The starting design is a 65-residue minibinder that lays its β-sheet across the helices of a RelE/StbE family mRNA interferase toxin from Oxalobacteraceae and pairs one strand with a strand of that target.

Target sequence: MHAIHWKKQAINDLIRIGQHIAKDSPTSAGKMIDLIEGKVTPLATHPNLGRTGRKRGTHELVAHESYIVIYRVLTKKIEILRVKHTAQQWPPATI

Starting design: SKLMVRDGLRVVELSWDEGTVAYFVFDKNGAVIGFVELQDGVVEKQGFASPEARRRILKVRKELQ

Here is the predicted structure of the unmutated complex.
Amino acid sequence: MHAIHWKKQAINDLIRIGQHIAKDSPTSAGKMIDLIEGKVTPLATHPNLGRTGRKRGTHELVAHESYIVIYRVLTKKIEILRVKHTAQQWPPATI
Amino acid sequence: SKLMVRDGLRVVELSWDEGTVAYFVFDKNGAVIGFVELQDGVVEKQGFASPEARRRILKVRKELQ
Repeated sequence: MHAIHWKKQAINDLIRIGQHIAKDSPTSAGKMIDLIEGKVTPLATHPNLGRTGRKRGTHELVAHESYIVIYRVLTKKIEILRVKHTAQQWPPATI
Repeated sequence: SKLMVRDGLRVVELSWDEGTVAYFVFDKNGAVIGFVELQDGVVEKQGFASPEARRRILKVRKELQ
């Protein structure tokens, strides 16, 4: 069983997503936050539930038709790296 | 993550090993009404839907200590 640890960038991604949706509907924002968090929880016992990610060393879990969770599997933990919109570029262009 | 209910609010806690904790707070209707992000017990970021939401969330945060 792996511990689920959210990296700061992933927490900030989720805050940004929630704030964006909440402009129109705080209820819809709450539902999305609950849905994404709920999709991550099973990774503790099924670390390979997501697919091999586009960036080396990562996995990708489709949490919603609009959002993917980028994570990596370590010996005793799952690190949640990012929560990205499916239309957003990933991995980012660095140069 | 950890789910708690306090004072009619649902609180979802997300944490990282290195002292980062975030709370998302929902009212009884499922609406997100605020969040608080702490680093080593110090608030780094927060946002509230209203002054009333701020009062309620900060009261609950004290009780979670």

Backbone hydrogen bonds join binder S15 to target W6 and binder V32 to target P26. Binder F24, F26 and F35 cover a helical surface that includes target I15 and I33, while binder R10, D17 and E44 form salt bridges with target D34, K77 and K8, respectively. All structures and binding effects here are computed, so they are plausible estimates rather than measurements.

What happens when V12L lengthens a side chain on the binder's second strand?

Prediction: The mutation is expected to enhance affinity. Valine only grazes target D34 and E37, whereas leucine rests against E37, probably thanks to its extra reach. This design becomes the current lead.

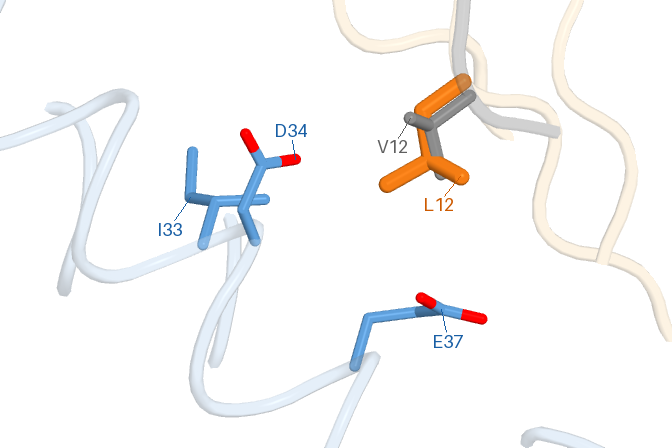
V12L near target I33, D34 and E37, with the old side chain gray, the new one orange and target residues blue. The close-ups each come from a single predicted structure, whose polar contacts are dashed; the description keeps to bonds found in a majority of the models.

How does L3R, which puts a positive charge on the first strand, fare?

Prediction: Predicted affinity increases. Leucine has no stable partner, but arginine forms salt bridges with target D34 and E37, an acidic patch that plausibly prefers a polar neighbor. L3R joins V12L in the current lead.

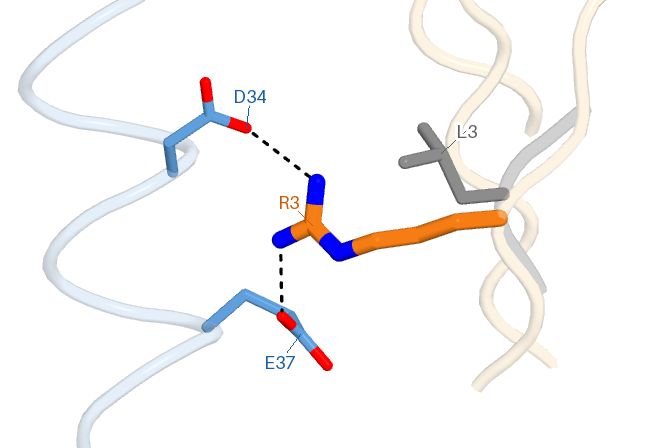
L3R beside target D34 and E37.

What if that arginine becomes histidine, in R3H?

Prediction: The swap is predicted to be harmless. Histidine loses both salt bridges and only brushes target E37, so the advantage over leucine may owe more to polarity than to those particular bridges. The current lead keeps R3.

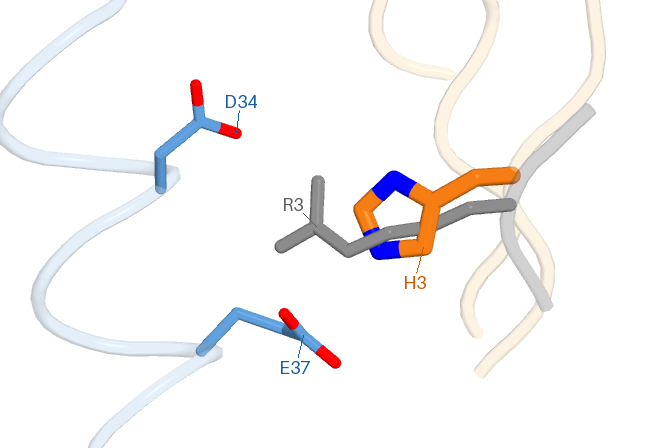
R3H beside target D34 and E37.

What does F24G do on the binder's third strand?

Prediction: It is expected to reduce affinity sharply. The phenylalanine ring nestles against target L14, I15 and I33, and glycine holds none of them. Removing the ring probably leaves this hydrophobic patch uncovered and may also loosen the strand. Binder F24 stays.

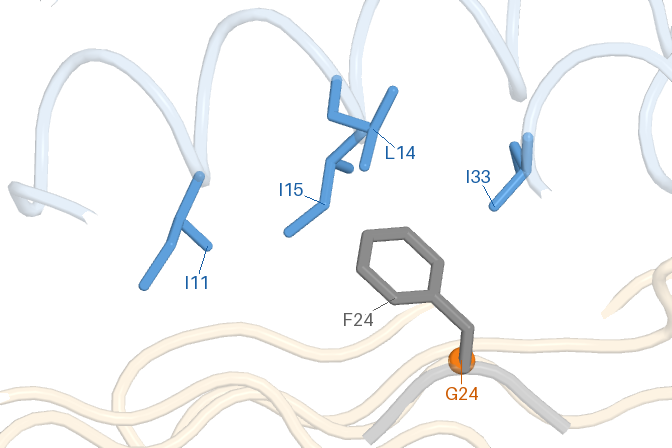
F24G facing target I11, L14, I15 and I33.

How does methionine compare with phenylalanine on the fourth strand, in F35M?

Prediction: This mutation is predicted to weaken binding. Phenylalanine spans target I15 and Q19, while methionine reaches only I15. A broad, rigid ring seems to cover this helix better than a flexible chain, and the current lead retains it.

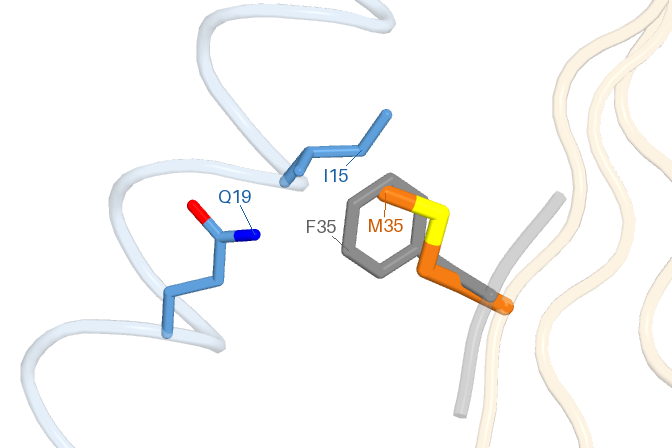
F35M next to target I15 and Q19.

What follows when T20D adds a negative charge to the third strand?

Prediction: Predicted affinity is about the same. Threonine leans on target K8, but aspartate makes no lasting contact, despite the lysine's opposite charge. The lost contact appears to matter little, and the mutation is not kept.

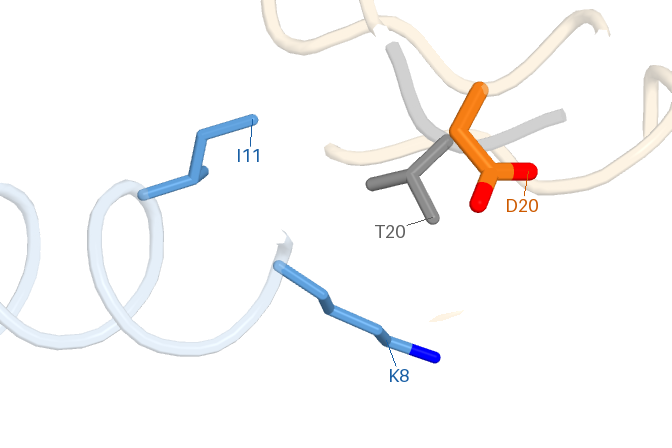
T20D near target K8 and I11.

How do R10P, F26E and F35Y act together?

Prediction: They are predicted to be very harmful. Proline drops the salt bridge to target D34. Glutamate barely reaches target G30, where phenylalanine covers G30, I33 and D34, and tyrosine keeps target Q19 but loses I15. The whole binder also shifts. Proline in a strand and a charge beside a hydrophobic patch are both plausible causes, but neither is isolated. None is kept.

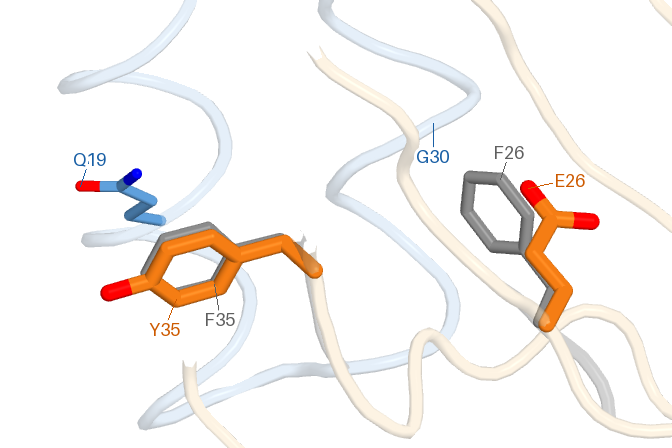
F26E and F35Y near target Q19 and G30, with the old binder laid onto the new pose.

What about the binder mutations R3M, F26V and E37N?

Prediction: Predicted affinity decreases steeply. In the current lead, binder R3 pairs with the acidic patch, binder F26 covers target G30, I33 and D34, and binder E37 touches target I15. The new design cannot be placed reliably on the target, so its contacts cannot explain the result. It is set aside.

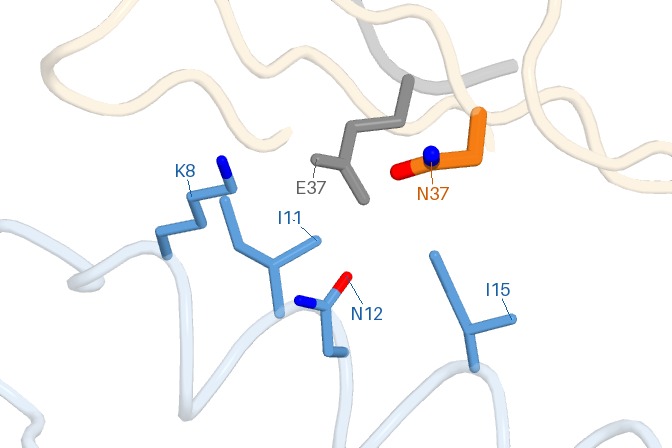
Binder E37N with target K8, I11, N12 and I15.

What does A31Y, a larger side chain in a binder loop, bring?

Prediction: It is predicted to weaken binding greatly. Alanine fits against target P26 and T27. Tyrosine keeps only T27, and neighboring binder V32 loses its packing with target P26 and I33. The ring may be too bulky for the loop to settle, so alanine stays.

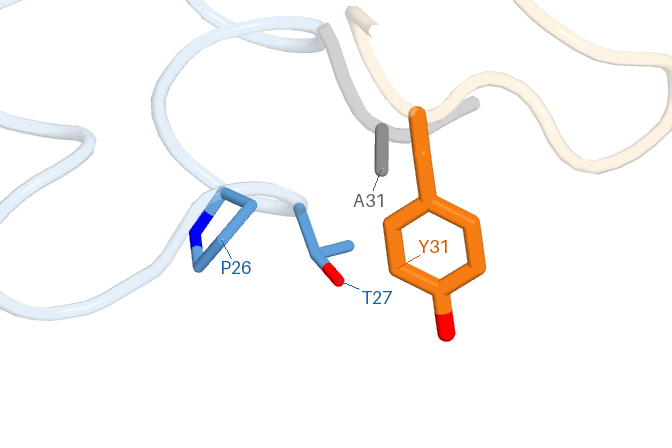
A31Y beside target P26 and T27.

And G30S, in the same binder loop?

Prediction: No real change in affinity is expected. Glycine and serine both just skim target P26, T27, G30 and K31, suggesting room for a small side chain with little to gain. The current lead is unchanged.

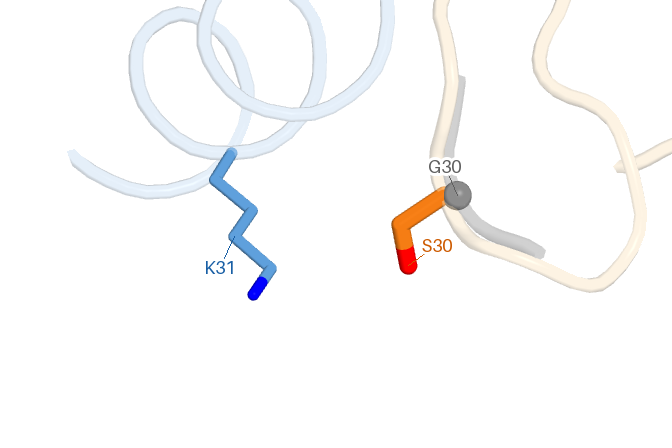
Binder G30S near target K31.

How does a design with D17Y, A22L and F26I fare?

Prediction: The combination is expected to reduce affinity severely. Beforehand, binder D17 bonds with target H5 and K77, binder A22 sits against target I11, and binder F26 lies over the helix around target I33. Afterward, no dependable binding arrangement emerges. Lost charge, crowding or the missing ring could each contribute, and all three mutations are dropped.

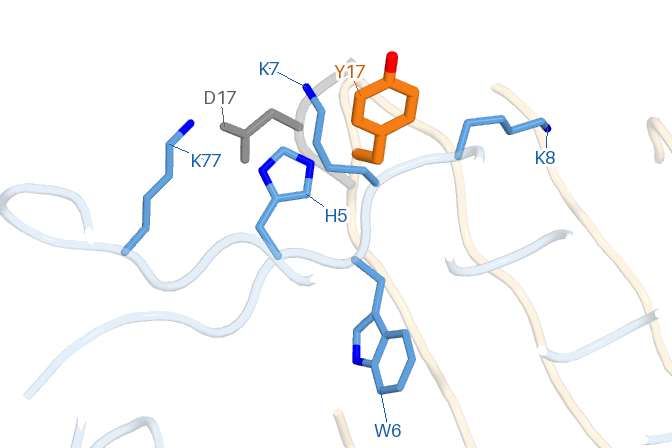
D17Y with target H5, W6, K7, K8 and K77.

What comes of combining N29Q, F35M and K45N?

Prediction: This set is predicted to be harmful. Binder position 29 remains at the fringe of target T27, and methionine again misses target Q19. K45N removes a hydrogen bond to target N12, though also a like-charge encounter with target R16. F35M alone does similar harm, so it may account for the result. The current lead stands.

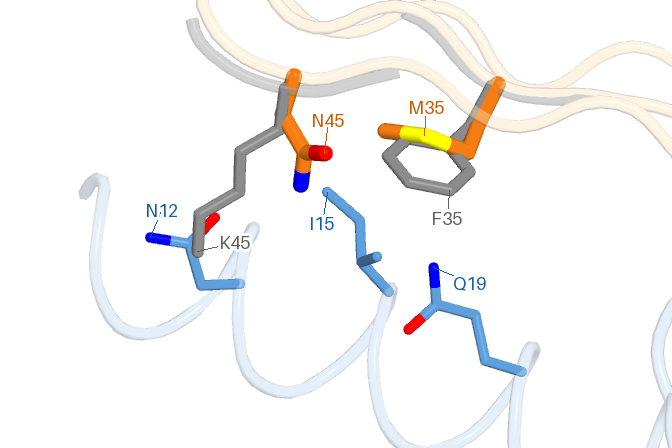
F35M and K45N near target N12, I15 and Q19.

What if binder position 12 grows again, through L12Y?

Prediction: Predicted affinity decreases markedly. Leucine lies against target E37, while the tyrosine design has no trustworthy placement from which to read contacts. Taken with valine, this suggests a space suited to a medium-sized side chain. Leucine remains.

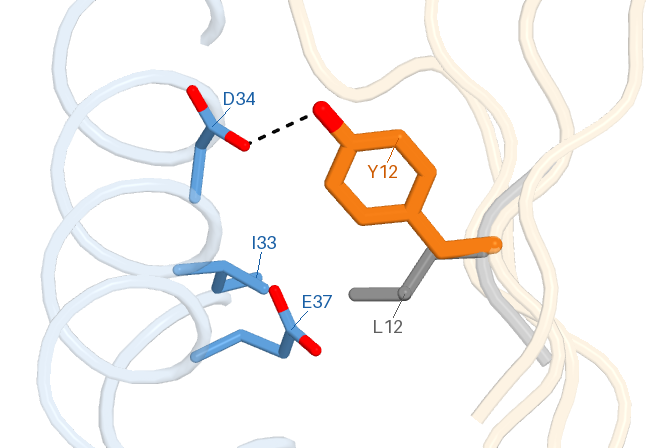
L12Y with target I33, D34 and E37.

How does F24L, which trades one hydrophobic side chain for another, turn out?

Prediction: It is expected to reduce affinity. Leucine holds target I33 but loses target L14 and I15. The penalty is milder than with glycine, consistent with a benefit that grows with coverage of this patch. The current lead keeps phenylalanine.

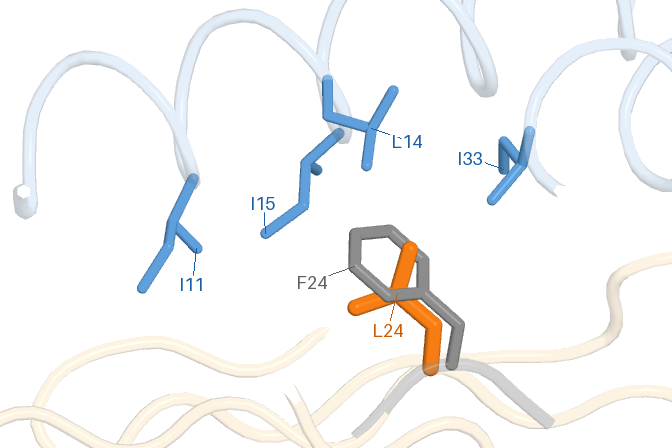
F24L facing target I11, L14, I15 and I33.

What is the joint effect of binder L14A, D17S and F26Y?

Prediction: Together they are predicted to weaken binding substantially. Alanine hardly reaches target W6 and I11, which leucine covers, and serine gives up the bonds to target H5 and K77. Tyrosine gains a hydrogen bond to target D34 but loses I33. The new bond apparently cannot offset the losses, whose separate costs are unknown. None carries forward.

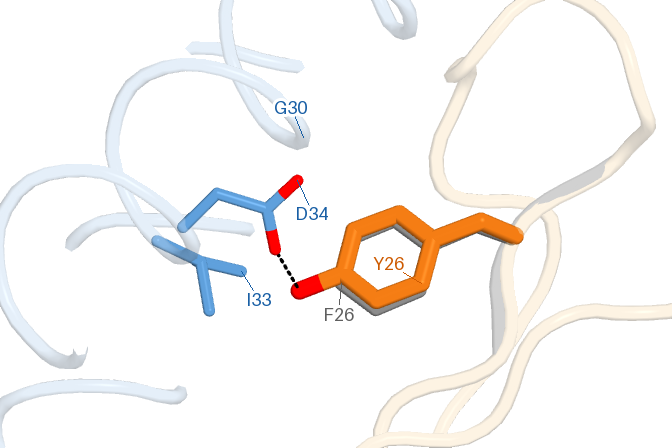
F26Y beside target G30, I33 and D34.

What happens when W16D replaces a large loop aromatic with a small acid?

Prediction: Predicted affinity increases greatly. Tryptophan contacts target H5, W6, K7 and E79, and aspartate only K7. However, binder D17 and E18 now form salt bridges with target K7, although D17 loses its hydrogen bond to target H5. Removing bulk may let the loop make better polar contacts. W16D enters the current lead.

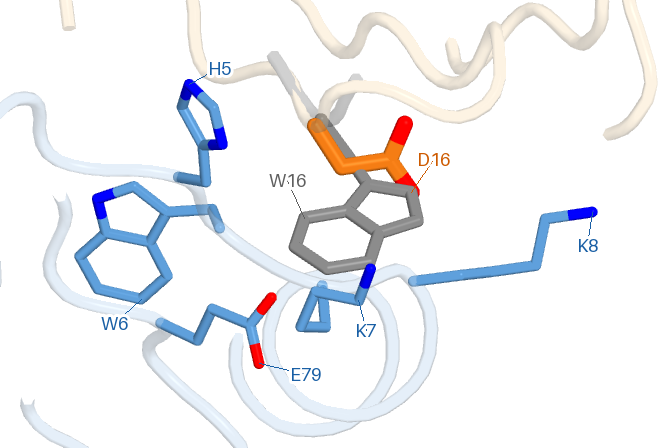
W16D among target H5, W6, K7, K8 and E79.

How does the binder respond to D16N, V32F and E37L?

Prediction: The trio is predicted to strengthen binding. Asparagine lies against target H5 and W6 and hydrogen bonds to the W6 backbone, while binder D17 trades its bridge to target K7 for hydrogen bonds to H5. Phenylalanine keeps valine's backbone bond to target P26 and extends to target G18 and Q19. Leucine, like the glutamate it replaces, makes only glancing contact. No single mutation can take the credit, and all three are kept.

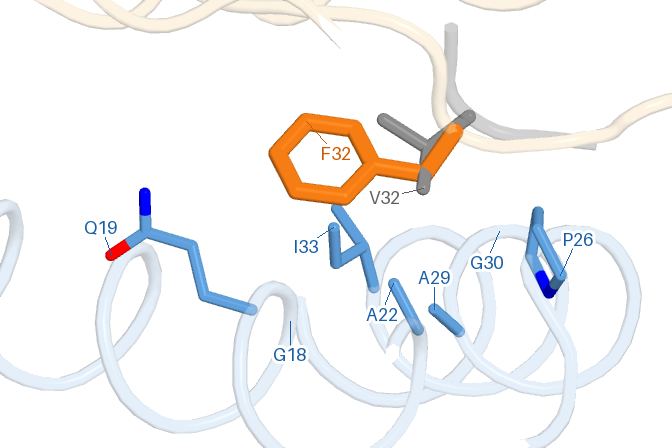
V32F among target G18, Q19, A22, P26, A29, G30 and I33.

This design is the best overall, with a confidently modelled interface and much higher predicted affinity than the start. It carries L3R, V12L, W16N, V32F and E37L.

Final design: SKRMVRDGLRVLELSNDEGTVAYFVFDKNGAFIGFVLLQDGVVEKQGFASPEARRRILKVRKELQ

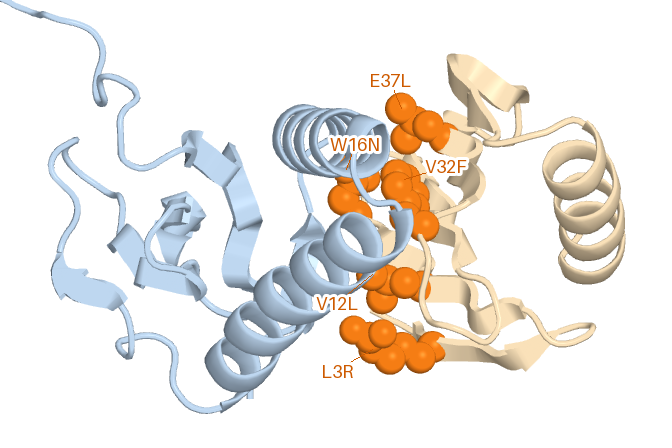
The final complex, with the target pale blue, the binder pale orange and side chains that differ from the start as orange spheres.

Against this target, the predictions favor phenylalanines over the helical surface around target I15 and I33. The evidence is clearest at binder positions 24 and 35, since 26 and 32 change only alongside other positions. Facing target D34 and E37, they favor arginine or histidine at binder position 3 and leucine at 12. Beside the strand pairing of binder S15 with target W6, they favor a small polar residue at binder position 16, with the binder's acidic D17 and E18 available to target K77 and K7.

The predictions argue against shrinking binder F24, replacing binder F35 with methionine, or placing bulky aromatics at binder positions 12, 16 and 31. Every design that replaces binder F26 also fares much worse, so that ring is safest left in place.